Scientist: This site on the KTSC domain-containing protein from Granulicatella mixes greasy side chains with charged ones and exposed backbone. How does a nanobody cover the first while satisfying the rest?

The target is: MYAMNRQLKSLKLFIEIIEKGHSIEFEFNGNLYRFSHINDEYVLINYTTKNELHFKTIEEVMEAESNGLNFQKIWKKLKILSIR

The starting nanobody is: EVQLVESGGGLVQPGGSLRLSCAASGRTSGILIMAWYRQAPGKGRELVAGILLEEDTNYADSVKGRFTISRDNAKNTLYLQMNSLRPEDTAVYYCAAAESFDYDTGFDDEETWDYWGQGTLVTVSS

Co-folded model of the target and the binder:
């Protein structure tokens, strides 16, 4: 059967998916996350710790460093589970 | 709410080429993934190729190097360029689309797909 790589080809594709209104569910360092762009803000939910972070711009997201998660540095290390 | 209509099927000789199209209409902005499936007479339906947005593609081993899937989101149209056709490529080809994707199941699970077309017949024969 055909298996897709659990990594997206580029950070640009990752952002495009979010900007189109989808959400990406992923694992990082044992935690489950959901990242989305809804109502002109970016929302990162950590289901494991039940934390929720909000950003106004993609630049804020890319520069954020929180709990070891920095999208610009680690987007290739995310284990993508689903896109919804 | 989303309708898919395939076209471009027909009779072609071995070694020939065809290009299939699948026009999507309705509420298409949420479509994330699209695919071509095919069903030969007396067989189950099988994945031929899938695509995430316009970039990430996946192909059945039997068609790699011969078929190319592509998608034009501005036109809401999915394409399958089929080259070096063989008699075993004879099948009804179906377009499928979905608004979500689960990496554990991939493109192969028929339960993934929210929308299906009615199919277009491709016959490869002398």
């Amino acid at each position: 059967m055909y298996a897709m790589n659990r990594q997206l080809k580029s950070l640009k594709l990752f952002i495009e998916i979010i900007e189109k209104g989808h959400s990406i569910e992923f694992e990082f360092n044992g935690n489950l996350y959901r990242f989305s762009h809804i109502n002109d803000e970016y929302v990162l939910i950590n289901y494991t710790t039940k934390n929720e972070l909000h950003f106004k711009t993609i630049e804020e997201v890319m520069e954020a460093e929180s709990n070891g998660l920095n999208f610009q540095k680690i987007w290739k290390k995310l284990k993508i589970l689903s896109i919804r | 709410e989303v309708q898919l209509v395939e076209s471009g099927g027909g009779l072609v000789q071995p070694g020939g080429s065809l290009r299939l199209s699948c026009a999507a209409s309705g509420r298409t902005s949420g479509i994330l993934i699209m695919a071509w499936y095919r069903q030969a007479p007396g067989k189950g339906r099988e994945l031929v190729a899938g695509i995430l947005l316009e970039e990430d593609t996946n192909y059945a081993d039997s068609v790699k190097g011969r078929f190319t899937i592509s998608r034009d989101n501005a036109k809401n149209t999915l394409y399958l360029q089929m080259n070096s056709l063989r008699p075993e490529d004879t099948a009804v080809y179906y377009c499928a689309a979905a608004e979500s994707f689960d990496y554990d199941t991939g493109f192969d699970d028929e339960e993934t797909w929210d929308y299906w077309g009615q199919g277009t017949l491709v016959t490869v024969s002398s």

Colleague: Every structure and outcome here is computed rather than measured. Numbering is sequential along each chain, and each nanobody variant is built on the running best and compared with it.

Scientist: If F101→I were made in CDR3, would binding suffer?

Colleague: No, predicted binding improves. Isoleucine keeps the contact with target M4 and the backbone hydrogen bond to target I83, and also nestles against I83, suggesting that its branched shape fits better. This becomes the running best.

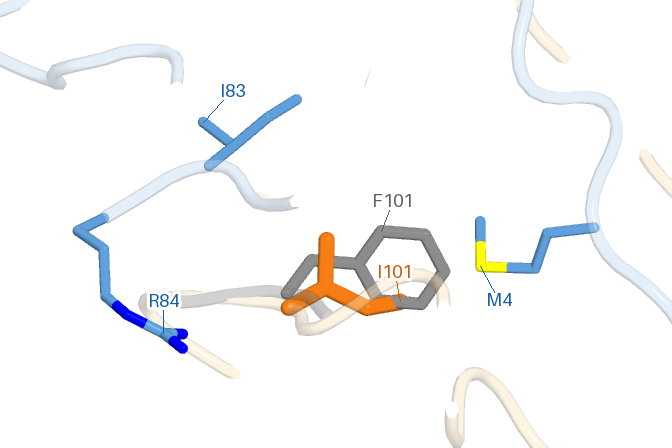
F101→I by target M4, I83 and R84, with the old side chain gray, the new orange and target residues blue. Here and below, any dashes link polar atoms that lie close in one sampled model; only those that persist from model to model count as bonds in the text.

Scientist: Is it true that D102→Y/D104→W, in CDR3, would leave binding unaffected?

Colleague: No, predicted binding drops. Y102 reaches target S82, but the salt bridge from D104 to target R6 disappears, as does binder Y103's packing against target L81. Either substitution could be responsible.

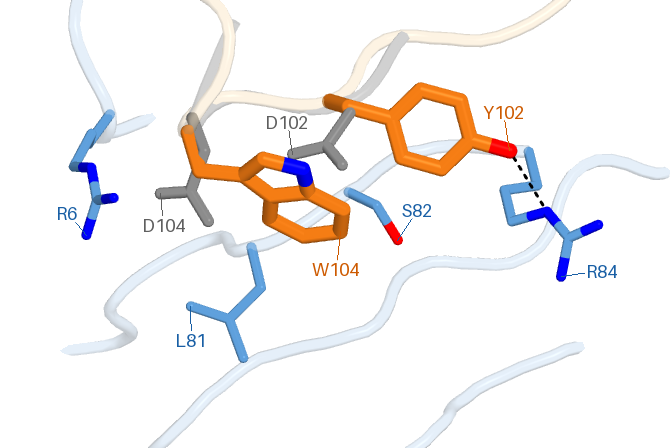
D102→Y/D104→W by target R6, L81, S82 and R84.

Scientist: Is L32→Q, in CDR1, expected to enhance or reduce affinity?

Colleague: It is expected to reduce it sharply. Leucine rests against target H22 and I83, where a polar amide may be unwelcome. The variant cannot be placed reliably, so its contacts are unknown.

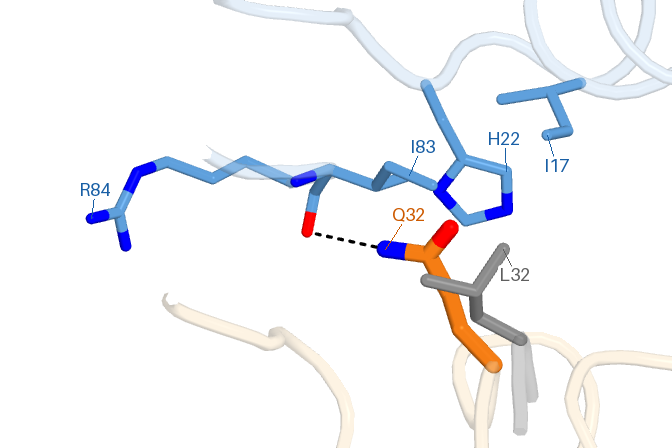
L32→Q by target I17, H22, I83 and R84.

Scientist: Would binding suffer with D102→F alone?

Colleague: Yes, in the prediction. Aspartate only grazes the target, whereas phenylalanine lies against target S82 and R84. But binder D104 loses its salt bridge and binder N58 leaves target Y2, which may outweigh the gain.

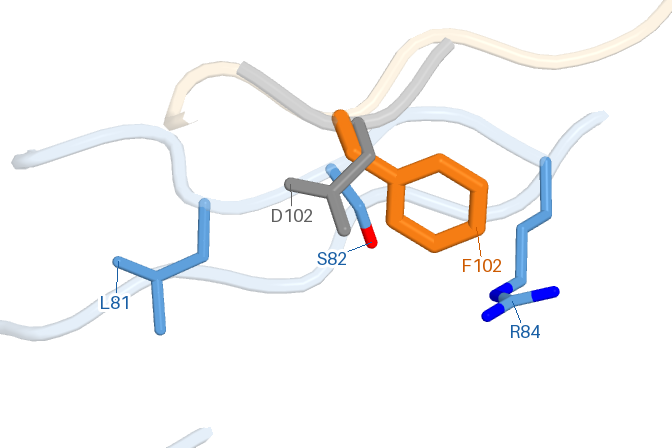
D102→F by target L81, S82 and R84.

Scientist: Would D108→F, in CDR3, leave binding unaffected?

Colleague: No, modelled binding falls. Aspartate touches target M1 and Y2 and hydrogen-bonds to Y2's backbone. The ring meets target M4 instead and cannot make that bond, a plausible cost.

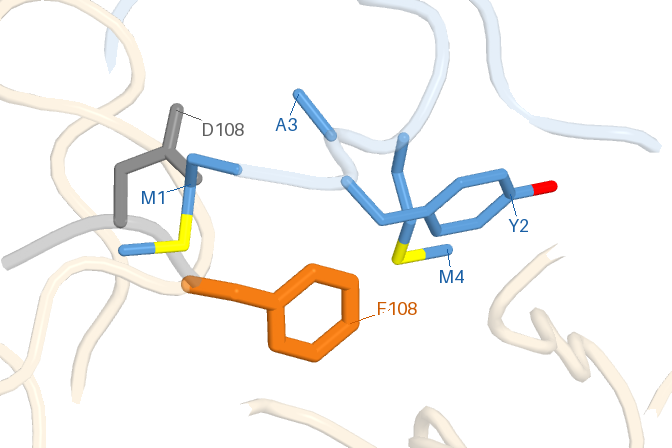
D108→F by target M1, Y2, A3 and M4, with the old binder overlaid on the new pose.

Scientist: Is D108→E expected to be enhancing or reducing?

Colleague: Expected to be enhancing, and it joins the running best. Glutamate gives up target M1 but keeps both interactions with target Y2. Its extra length may ease the hydrogen bond, though no added contact explains the gain.

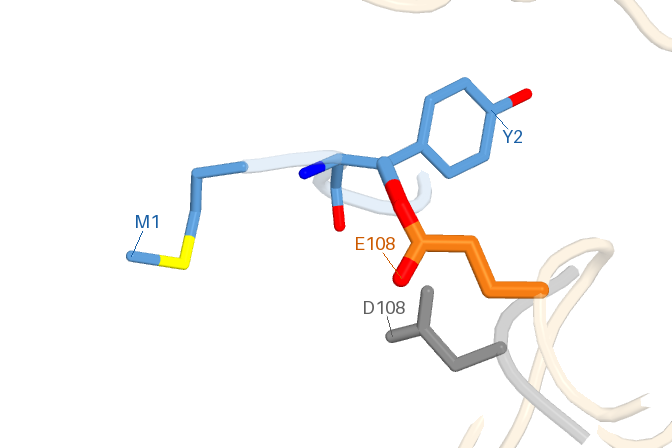
D108→E by target M1 and Y2.

Scientist: If D56→P/Y103→R were made, in CDR2 and CDR3, would binding suffer?

Colleague: Yes, predicted binding weakens. Y103 spans target M4, N5, R6, I80, L81 and I83, bonding backbone to backbone with L81. Arginine retains only packing with L81, while forming a salt bridge to target E25. Proline also loses packing against target K9 and L13, so blame cannot be assigned.

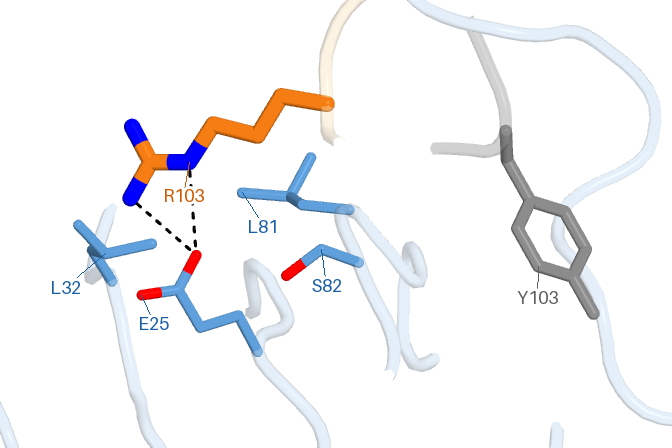
Y103→R by target E25, L32, L81 and S82, with the old binder overlaid on the new pose.

Scientist: Is it true that F107→M, in CDR3, would leave binding unaffected?

Colleague: Yes, predicted binding is essentially unchanged, and the running best stays. Methionine keeps target M4 and releases target Y2, so the ring seems dispensable.

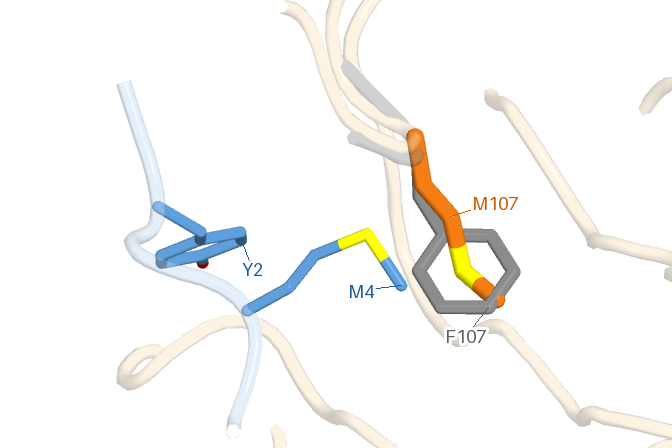
F107→M by target Y2 and M4.

Scientist: Should D104→W alone raise or lower affinity?

Colleague: It is expected to lower it. Tryptophan leans on target R6, where aspartate forms a salt bridge. Bulk apparently cannot replace the opposite charge.

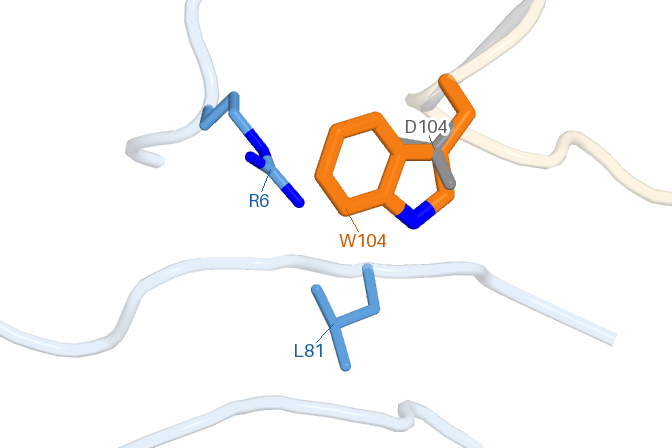
D104→W by target R6 and L81.

Scientist: Would binding suffer on reverting with I101→F?

Colleague: Yes, predicted binding suffers greatly. The backbone bond to target I83 survives, but packing against it goes. Binder F107 also loses target Y2, and binder E108 its hydrogen bond there, so the ring may unsettle the loop.

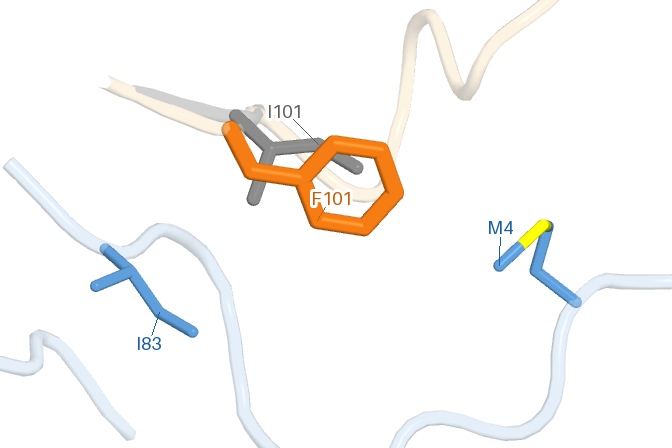
I101→F by target M4 and I83.

Scientist: Would N58→I, in CDR2, leave binding unaffected?

Colleague: Yes, modelled binding is about level, and the substitution is not kept. Both side chains touch target Y2, which seems to accept either a polar or a greasy neighbor here.

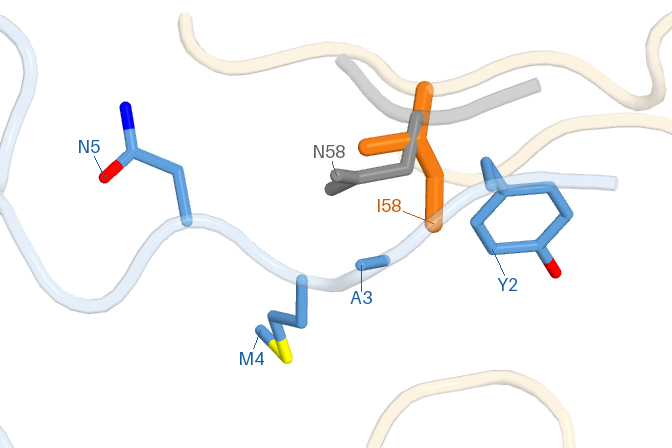
N58→I by target Y2, A3, M4 and N5.

Scientist: Is D56→F expected to enhance or reduce affinity?

Colleague: A large reduction is expected. Both residues contact target K9 and L13, but aspartate also hydrogen-bonds to K9's backbone. Losing that bond may matter, as may the added bulk.

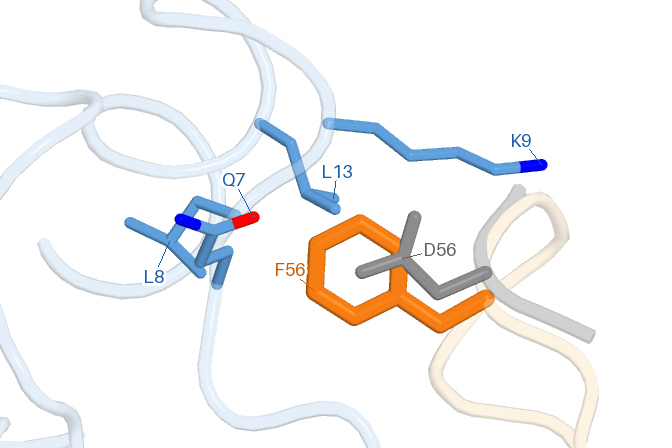
D56→F by target Q7, L8, K9 and L13.

Scientist: If L52→N/I101→L were made, in CDR2 and CDR3, would binding suffer?

Colleague: Yes, severely, by prediction. Both positions stop packing against target I83, although both now touch target M4, and binder L53 leaves target E16 and K20. Uncovering I83 is a plausible cause, but neither substitution is isolated.

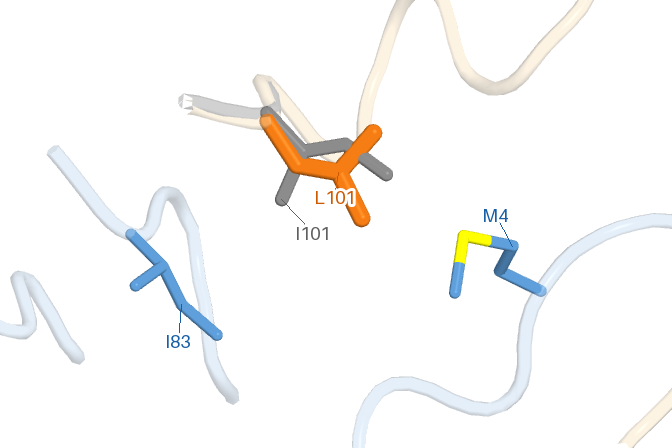
I101→L by target M4 and I83.

Scientist: Is it true that L53→R/E108→D would leave binding unaffected?

Colleague: Yes, computed binding holds about steady, and neither is kept. In CDR2, arginine retains target L13 and pairs with target E16, but approaches the positive target K20. D108 trades target Y2 for M1. Gains and losses may cancel.

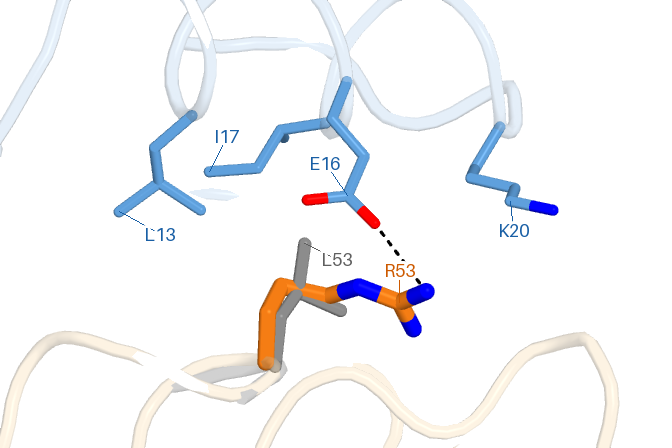
L53→R by target L13, E16, I17 and K20.

Scientist: Should G30→K/F107→M raise or lower affinity?

Colleague: It is expected to raise it, and both enter the running best. In CDR1, glycine only brushes target H22, whereas K30 makes a backbone hydrogen bond to it. M107 keeps target M4. Since F107→M alone is neutral, lysine probably supplies the gain, though the two could cooperate.

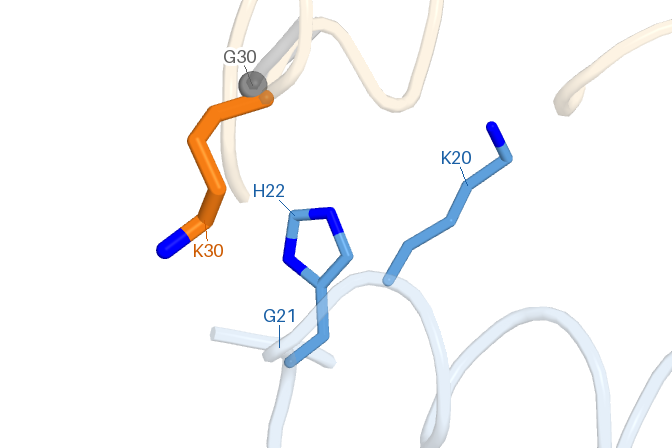
G30→K by target K20, G21 and H22.

Scientist: Would binding suffer with E108→Y?

Colleague: Yes, predicted binding falls steeply. In the running best, glutamate now sits against target M1. Tyrosine meets target Y2 instead, and binder I101 loses its packing with target M4 and I83, so the damage seems to spread.

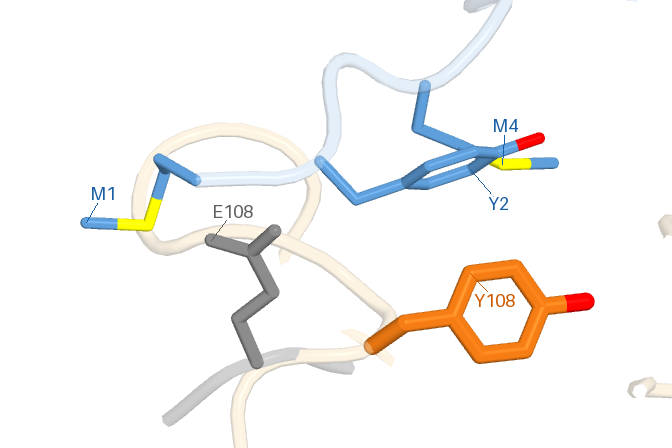
E108→Y by target M1, Y2 and M4.

Scientist: Would D56→P/S100→E leave binding unaffected?

Colleague: Yes, essentially, in the prediction, so the running best stands. Proline swaps packing against target K9 for a backbone hydrogen bond. In CDR3, E100 touches target R84 as serine does, without forming a salt bridge.

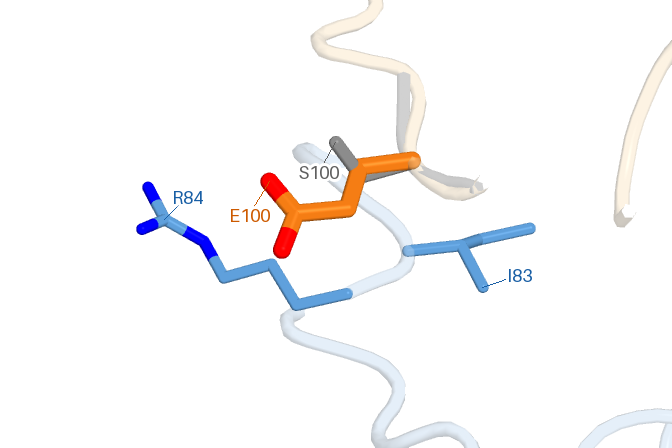
S100→E by target I83 and R84.

Scientist: Is E108→F expected to be enhancing or reducing?

Colleague: Expected to be strongly reducing. The ring leaves target M1 for Y2, A3 and M4, while binder I101 again loses its packing with target M4 and I83. An aromatic here may displace a more valuable contact.

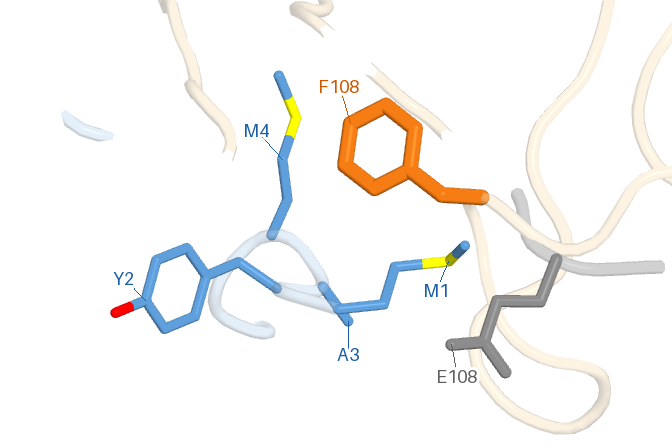
E108→F by target M1, Y2, A3 and M4.

Scientist: If T57→W/Y103→E were made, would binding suffer?

Colleague: Yes, modelled binding declines. In CDR2, threonine has no stable contact, while tryptophan reaches target M4, R6 and L8. But E103 holds only target L81, and binder K30 and E99 lose their bonds to target H22. Losing tyrosine's broad coverage may outweigh the additions, though the two effects cannot be separated.

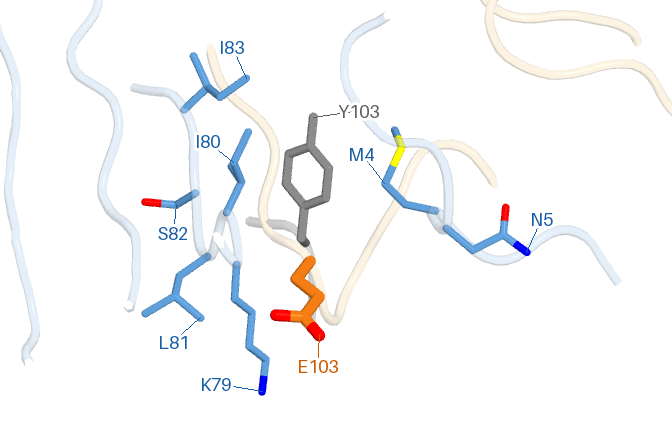
Y103→E by target M4, N5, I80, L81 and I83.

Scientist: Which design is best overall?

Colleague: The one carrying G30→K/F101→I/F107→M/D108→E. It is predicted to bind far better than the start, with moderate confidence in its interface.

Its sequence is: EVQLVESGGGLVQPGGSLRLSCAASGRTSKILIMAWYRQAPGKGRELVAGILLEEDTNYADSVKGRFTISRDNAKNTLYLQMNSLRPEDTAVYYCAAAESIDYDTGMEDEETWDYWGQGTLVTVSS

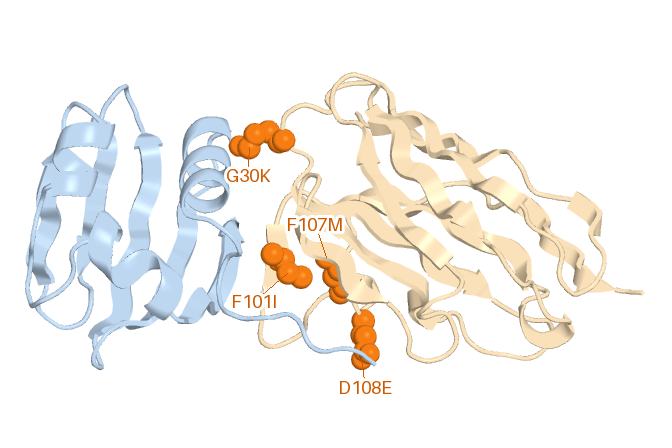
The final complex, with the target pale blue, the binder pale orange and the substituted side chains as orange spheres.

Scientist: What does this target want from a binder?

Colleague: The predictions favor snug hydrophobic cover over target M4 and I83, from binder L32, I101 and Y103, although Y103 is only replaced alongside another substitution. Methionine or phenylalanine serves at 107. Around that core, they favor binder D104 opposite target R6, glutamate at 108 by the target's N-terminus, and probably K30 with its backbone bond to target H22.

They disfavor glutamine at binder position 32 and aromatics at 56, 101, 102, 104 and 108. A larger side chain often finds new contacts here, but tends to cost a hydrogen bond, a salt bridge or the fit of the core.